Designing an antibody Fv against a Pedobacter response regulator

The target, a Pedobacter response regulator or possibly one domain of it: MRKVLIIEDDIDILNVMTTILKDSYHVLPISSPRQWKNDVEEFQPDIAIIDVHLGDEDGINICRELKSNSKTSHIKLVVTSALVIQPERLKEYCDAYLEKPFEIDNFTEIIEDVQLK

The starting heavy chain (HC) and light chain (LC), each numbered sequentially: VH: EVQLQESGPSLVKPSQTLSLTCSVTGDSITRGSSSWIRKFPGNKLEYMGYINRRGGTSYHPSLKSRISITRDTSKNQYYLQLNSVTTEDTATYYCARILLMYWGQGTSVTVSS VL: DIVLTQSPATLSVTPGDSVSLSCRASQSVNIFLHWYQQKSHESPRLLIKYAYILDSGIPSRFSGSGSGTDFTLSINSVETEDFGMYFCQQAARKPRTFGGGTKLEIK

Folding the sequences together gives this model.
Amino acid sequence: MRKVLIIEDDIDILNVMTTILKDSYHVLPISSPRQWKNDVEEFQPDIAIIDVHLGDEDGINICRELKSNSKTSHIKLVVTSALVIQPERLKEYCDAYLEKPFEIDNFTEIIEDVQLK
Amino acid sequence: EVQLQESGPSLVKPSQTLSLTCSVTGDSITRGSSSWIRKFPGNKLEYMGYINRRGGTSYHPSLKSRISITRDTSKNQYYLQLNSVTTEDTATYYCARILLMYWGQGTSVTVSS
Amino acid sequence: DIVLTQSPATLSVTPGDSVSLSCRASQSVNIFLHWYQQKSHESPRLLIKYAYILDSGIPSRFSGSGSGTDFTLSINSVETEDFGMYFCQQAARKPRTFGGGTKLEIK
Repeated sequence: MRKVLIIEDDIDILNVMTTILKDSYHVLPISSPRQWKNDVEEFQPDIAIIDVHLGDEDGINICRELKSNSKTSHIKLVVTSALVIQPERLKEYCDAYLEKPFEIDNFTEIIEDVQLK
Repeated sequence: EVQLQESGPSLVKPSQTLSLTCSVTGDSITRGSSSWIRKFPGNKLEYMGYINRRGGTSYHPSLKSRISITRDTSKNQYYLQLNSVTTEDTATYYCARILLMYWGQGTSVTVSS
Repeated sequence: DIVLTQSPATLSVTPGDSVSLSCRASQSVNIFLHWYQQKSHESPRLLIKYAYILDSGIPSRFSGSGSGTDFTLSINSVETEDFGMYFCQQAARKPRTFGGGTKLEIK
């Protein structure tokens, strides 16, 4: 099974994402980004789903660090946000974008598609 | 701001084809699924079907032989075609997107001689 | 097809009452059940997604609970603006289906 890390500080959304993916993926749900570097190192995800807004932390900065480090640049990154964001601005930081609220089929299709890149 | 607007005829004769358009502004229809729902007299809702972000369709089985949902991504529009209508297809038709959070105003369609 | 049975069909209440609306699925839909409100002459409005998550801008007097086959929409202290139709909708299985609705009306 492919490994999916989810960083989402809204516990309800985190549970929804985990529930959708857990039958097809090995999922590590994280509600706080405080230890995200350790979480990535220990879990070794193939895919990371990262909320843009993580309290005071900016999820885009996590994406930048993962892309710039040769040990983690292979991880496929899906950024999530409640705001409409221009996707062309995100191409430098992530491999796919998921708006909230999301439809189940859209969520699973985006996760499937990002693996083919 | 995302907006959806239905357009099409308000009266269709039995055995003809009902054709409706949903015009979408404020977001691309390629970002998610685009649905058609209808409300019958008596307040019953039916989820007619949808077209997903990949262009694949899913239809209610009772409509499968008569329904087609298509889209034109260059116009940011998607369409309902319902063949061989009867008076039982009289309803208010809605387009809706993204977990049915965005709904059009609805268009009333009567099927009558 | 998954049949969603909503009860009661009609609920007559006085503003200030607290109420619960039921939605029962013919087979499990996990948490993939959503609640909509439709007032007279309006389009439906999403209230609750994934059984228990309030949509943005929905008053906190609304809440949802349940998973599997039994779901409840609760309204704490009904306000005059809350009268109308309430529908549940499942997205766990194709085809997606709606319940028959509950009409919330003034007593």

Every structure and effect on binding here is a computed prediction, presumably reasonable but never measured.

What happens with R to K at HC position 53 and Y to L at LC position 50?

Result: Computed binding goes down sharply, and the variant has no reliable placement on the target. In the starting design, HC R53 lies against target E109 and I110 and forms a salt bridge with D113. LC Y50 rests on target V16 and I104 and hydrogen-bonds to the F102 backbone. Lysine keeps the charge but leucine cannot make that bond, though either substitution could be responsible.

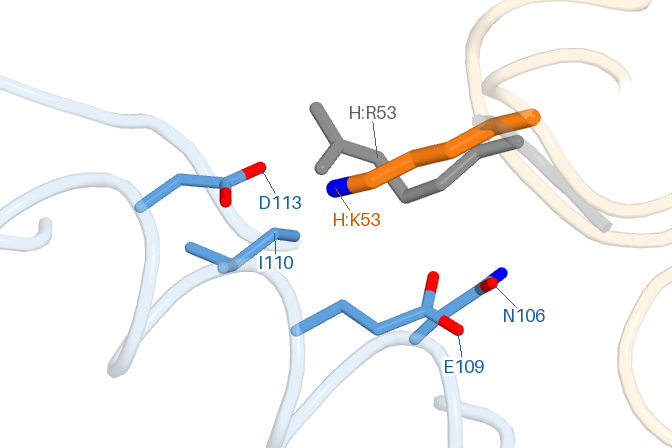
R to K at HC position 53, laid onto the earlier pose near target E109, I110 and D113, with the old side chain gray, the new one orange and the target blue. In every panel, a dashed line is a polar contact in that particular model; only those that persist from model to model count as bonds in the text.

What about L to F at HC position 99, with N to S at position 30, Y to D at 50 and R to L at 96 in the LC?

Result: Again computed binding drops steeply, with no trustworthy pose. HC L99 and LC N30 only graze the target beforehand. The likelier causes are putting a charge by hydrophobic target V16 and I104, and removing the salt bridges from LC R96 to target E103 and D105.

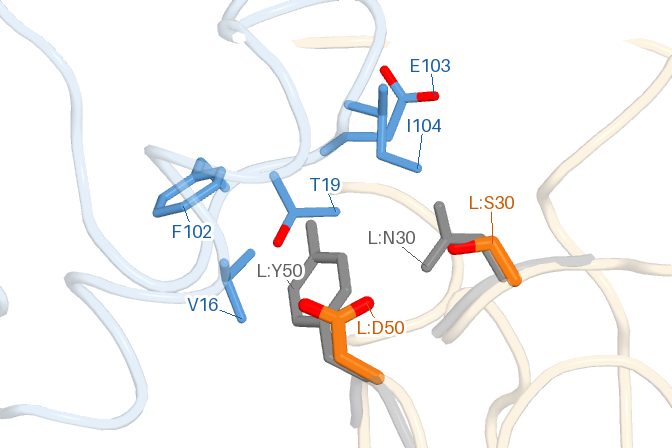
Y to D at LC position 50 and N to S at 30, laid onto the earlier pose near target V16, T19 and I104.

How does a variant fare with R to E at position 31, G to L at 32 and S to D at 33 in the HC, plus Y to F at LC position 50?

Result: Computed binding goes down. HC position 31 loses its salt bridge to target E99, and two new acids face an acidic surface, though HC L32 gains contact with target N106. LC F50 still meets target V16, but loses I104 and, lacking a hydroxyl, the bond to the F102 backbone.

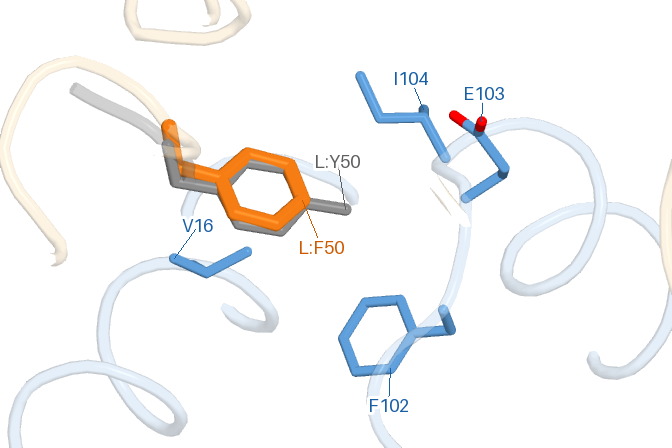
Y to F at LC position 50, with target V16, F102 and I104.

Suppose Y to F at LC position 50 comes with K to R at LC position 94, Y to K at HC position 50 and R to D at HC position 54?

Result: There is a large fall in computed binding, and the pose becomes uncertain. The previous variant keeps a pose with LC F50, so the other substitutions probably contribute. HC Y50 had hydrogen-bonded to target D105, and HC R54 had paired with target E112 and D113, which would be expected to repel an aspartate.

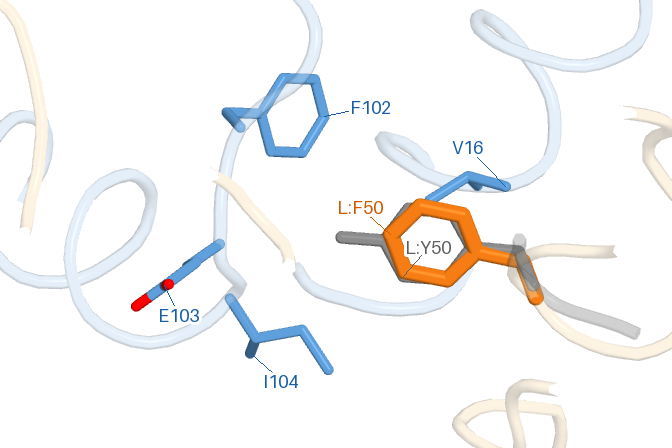
Y to F at LC position 50, beside target V16, F102, E103 and I104.

What does F to H at LC position 32 do alone?

Result: Computed binding goes far down, leaving no dependable pose. LC F32, in the first light-chain loop, sits against target T19, I20 and I104. Histidine is smaller and more polar, so this largely hydrophobic patch seems to need a nonpolar partner.

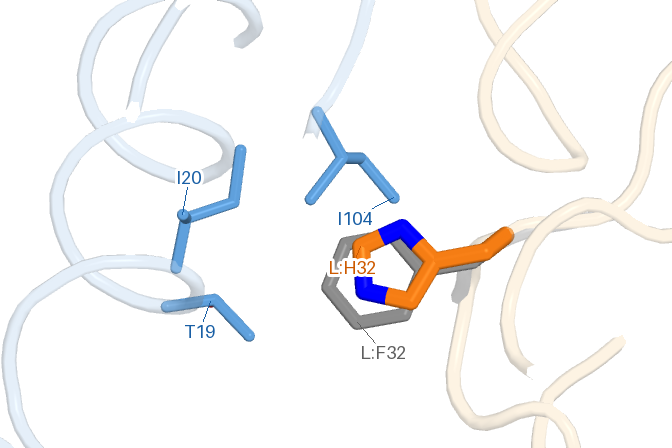
F to H at LC position 32, with target T19, I20 and I104.

And M to R at HC position 101?

Result: Computed binding goes up, and this variant becomes the current lead. Both side chains, in the third heavy-chain loop, lie against target P101, and LC Y50 gains packing on target F102. A positive charge may suit the acidic surroundings, but no new salt bridge appears, so the contacts explain little.

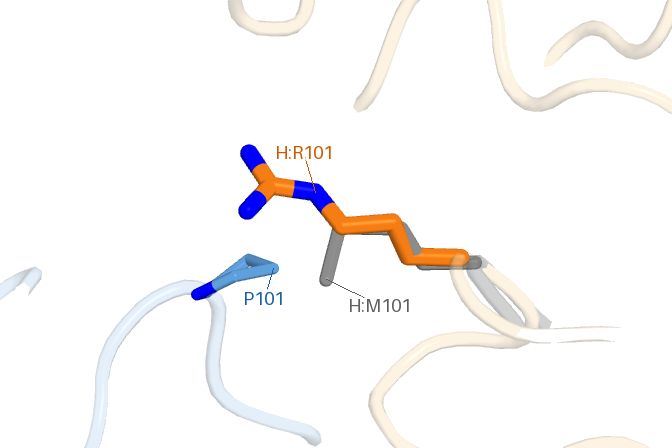
M to R at HC position 101, with target P101.

What follows from Y to G at position 50, R to Y at 53 and L to M at 99 in the HC, with R to F at LC position 96?

Result: Against the current lead, computed binding goes down. HC G50 and LC F96 give up a hydrogen bond and a salt bridge to target D105, although LC K94 steps in to pair with it. HC Y53 trades the salt bridge to target D113 for a hydrogen bond, while HC M99 spreads over target P101 to E103. The added packing apparently cannot offset the losses.

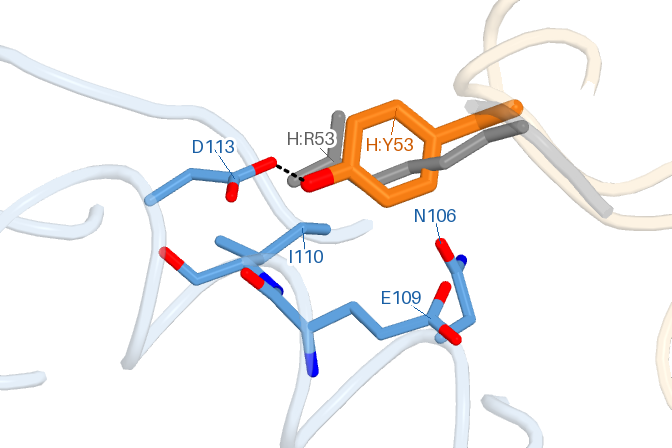
R to Y at HC position 53, with target N106, E109, I110 and D113.

How about D to P at HC position 27 and L to T at HC position 99?

Result: The pair sends computed binding down. Proline removes a like charge near target E99. Threonine keeps the main-chain bond to target E103 and adds a bond to the F102 backbone, but loses leucine's packing on E103. LC K49 and Y50 also lose packing on target P101 and F102, so a looser fit on this loop may be the cause.

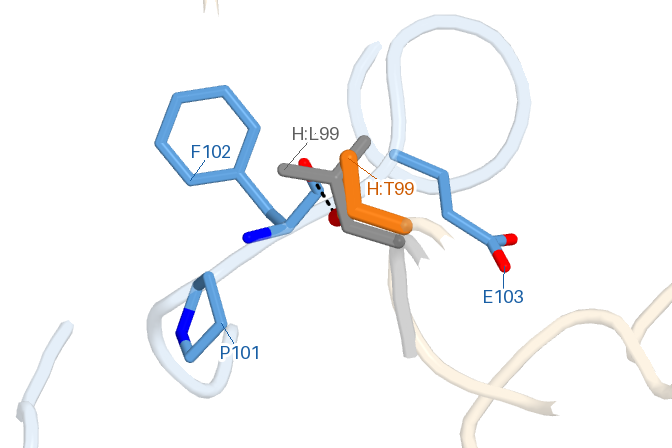
L to T at HC position 99, with target P101, F102 and E103.

What comes of R to S at HC position 31 and G to Y at HC position 32?

Result: Up goes computed binding, and both substitutions enter the current lead. HC S31 hydrogen-bonds to target E99, replacing arginine's contacts with target I85, P87, Y97 and N106. Where glycine only brushed N106, HC Y32 covers target E99, P101 to E103 and N106, bonding to the backbone of P101 and E103. Filling that space plausibly helps, though neither substitution is tested alone.

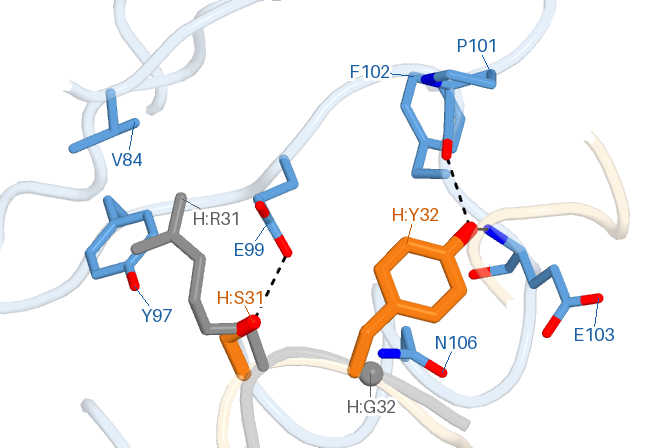
G to Y at HC position 32 and R to S at 31, with target Y97, E99, P101, F102, E103 and N106.

What is the effect of I to N at HC position 98 with R to K at LC position 96?

Result: Computed binding goes down. LC K96 keeps the salt bridges to target E103 and D105, but HC N98 only skims target P101, where isoleucine had packed. HC Y32 loses its packing on target P101 and F102, and HC S31 its bond to target E99, suggesting that the neighboring loop is disturbed.

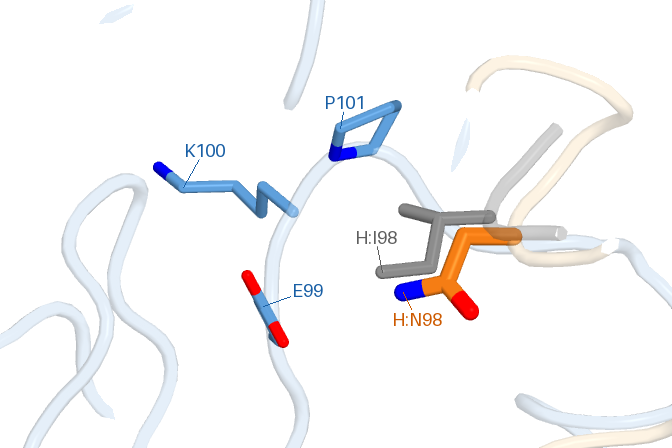
I to N at HC position 98, with target E99, K100 and P101.

What if the HC takes S to R at position 31, Y to G at 32, G to S at 56 and R to M at 101?

Result: This moves computed binding down. The variant is the starting design plus HC S56, which makes no lasting contact. The serine bond to target E99, the broad tyrosine contacts and the packing of HC position 101 on target P101 all disappear, consistent with undoing the earlier gains.

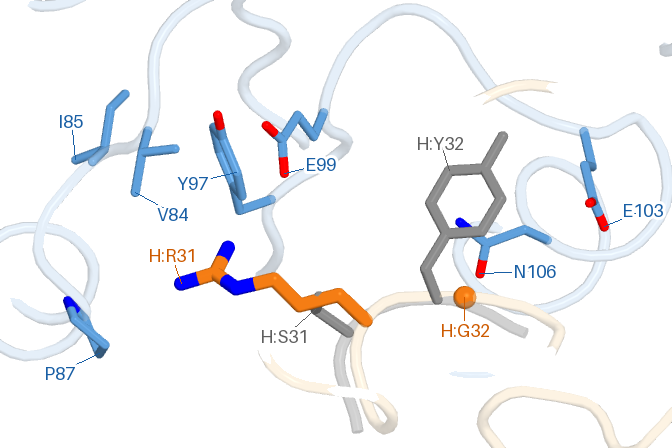
Y to G at HC position 32 and S to R at 31, with target Y97, E99, E103 and N106.

How do S to L at HC position 33 and R to K at LC position 96 perform?

Result: Computed binding goes down relative to the current lead. Leucine exchanges a hydrogen bond to target N106 for packing on E103, D105 and N106, and lysine keeps arginine's salt bridges. Elsewhere, HC S31 loses its bond to target E99 and HC R54 its pairing with target E112. Leucine may be crowded beside HC Y32.

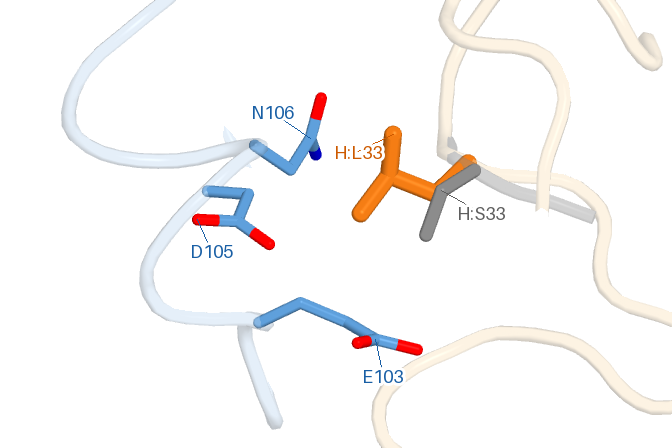
S to L at HC position 33, with target E103, D105 and N106.

What about Y to G at position 32, S to L at 33 and I to N at 98 in the HC, with R to K at LC position 96?

Result: Computed binding goes up, and all four substitutions carry into the current lead. HC G32 gives up tyrosine's contacts, but HC L33 packs on target E103 and N106. HC N98 now hydrogen-bonds to target E99, rests on P101 and bonds through its main chain to E103. LC K96 pairs with target D105 alone. Leucine and asparagine each appeared in weaker variants containing HC Y32, so removing the ring may give them room, though no single substitution can be credited.

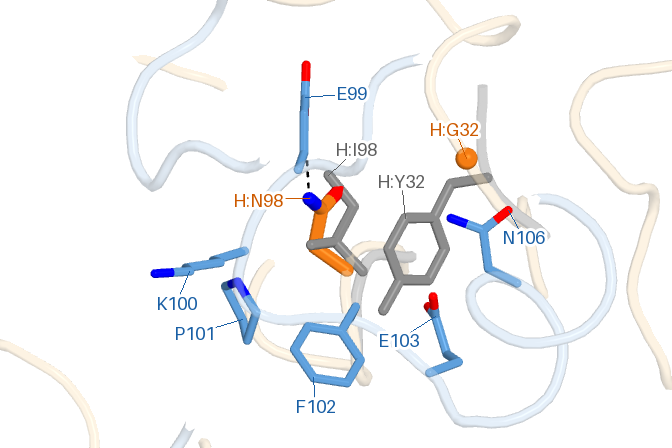
Y to G at HC position 32 and I to N at 98, with target E99, P101, E103 and N106.

What do L to N at HC position 99 and F to G at LC position 32 bring?

Result: Computed binding plunges, and no credible pose remains. HC L99 had covered target P101 to E103, and LC F32 target T19, I20 and I104. Both hydrophobic side chains are gone. The earlier histidine result suggests that losing LC F32 could suffice.

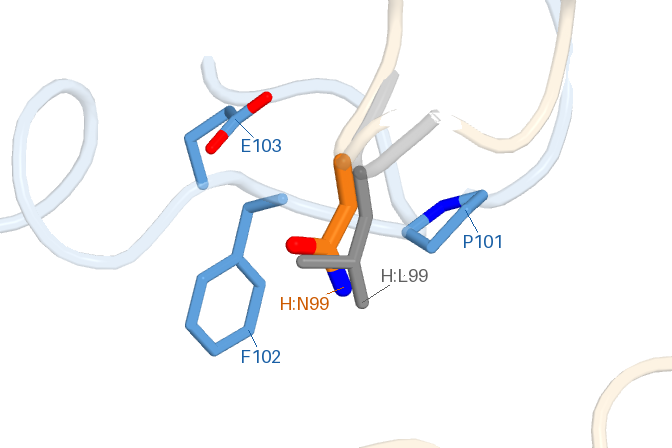
L to N at HC position 99, with target P101, F102 and E103.

Does D to S at HC position 27 make a difference?

Result: Computed binding stays about level, and the current lead keeps aspartate. HC D27 touches target V84 but sits near the like charge of target E99, while serine hardly reaches either. Lost packing and relieved repulsion may cancel, or both may be minor.

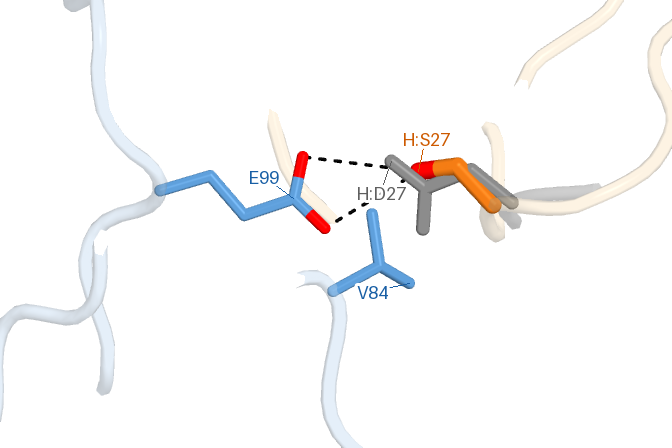
D to S at HC position 27, with target V84 and E99.

What happens with S to Y at HC position 31 and I to Y at LC position 53?

Result: Down goes computed binding. HC Y31 keeps contact with target Y97 and E99 and reaches P87, but loses serine's hydrogen bond to E99. LC Y53 adds target V16 to its contact with D12, while LC Y52 loses its packing on D12. The larger rings may disrupt more than they add.

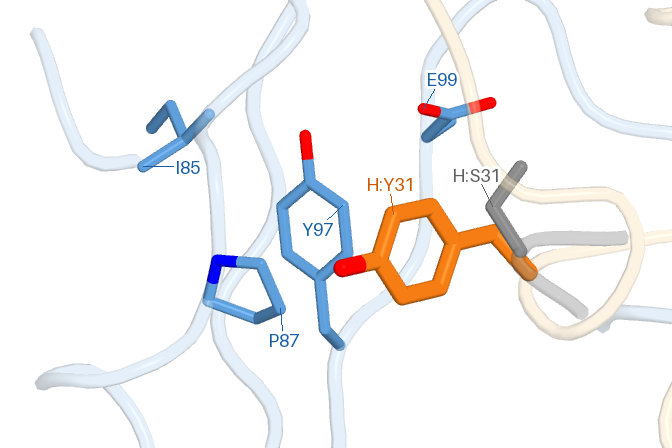
S to Y at HC position 31, with target P87, Y97 and E99.

And Y to V at LC position 52?

Result: Computed binding is essentially unchanged, and the current lead stands. Tyrosine packs on target D12 and hydrogen-bonds to N15, whereas valine makes no persistent contact. This edge of the interface appears to contribute little.

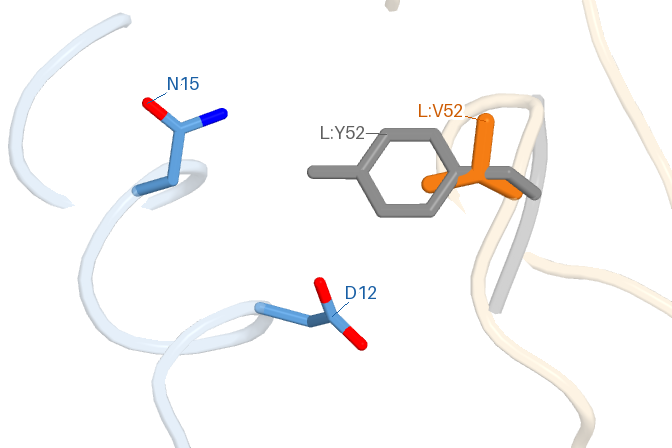
Y to V at LC position 52, with target D12 and N15.

The best design combines R to S at position 31, S to L at 33, I to N at 98 and M to R at 101 in the HC with R to K at LC position 96. Its computed binding is far above the start, and its interface is predicted with confidence.

Its sequence is: VH: EVQLQESGPSLVKPSQTLSLTCSVTGDSITSGLSSWIRKFPGNKLEYMGYINRRGGTSYHPSLKSRISITRDTSKNQYYLQLNSVTTEDTATYYCARNLLRYWGQGTSVTVSS VL: DIVLTQSPATLSVTPGDSVSLSCRASQSVNIFLHWYQQKSHESPRLLIKYAYILDSGIPSRFSGSGSGTDFTLSINSVETEDFGMYFCQQAARKPKTFGGGTKLEIK

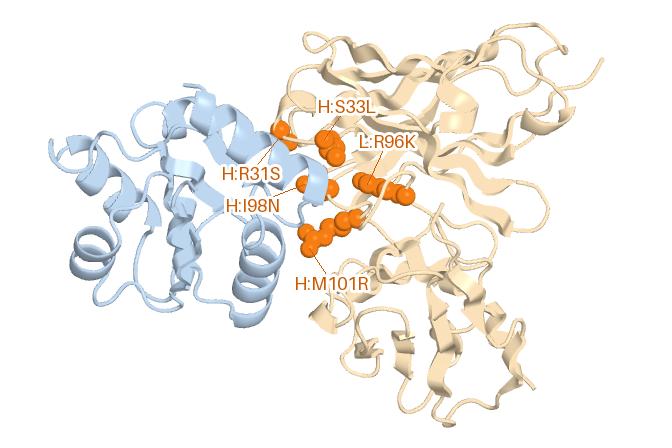
The final complex, with the target pale blue, the binder pale orange and side chains that differ from the start as orange spheres.

The predictions favor aromatic cover for the target patch of V16, T19, I20 and I104. Phenylalanine at LC position 32 has the clearest support. Tyrosine at LC position 50 also bonds to the target F102 backbone, and every variant replacing it fares worse, though always with other substitutions.

Along target E99 to N106, the favored combination is small polar side chains at HC positions 31 and 98 to bond with E99, leucines at 33 and 99 for packing, glycine at 32 to leave room, and arginine at 101 against target P101. For the acidic helix, the predictions favor keeping a positive charge at LC position 96 and tyrosine at HC position 50 by target D105, and arginines at HC positions 53 and 54 by target D113.

HC position 27 and LC position 52 appear tolerant. The models argue against polar or tiny side chains on the hydrophobic patch, new acids facing the target's acids, and bulk at both HC positions 32 and 33. They also favor judging neighboring substitutions together, since extra contacts alone do not reliably raise computed binding.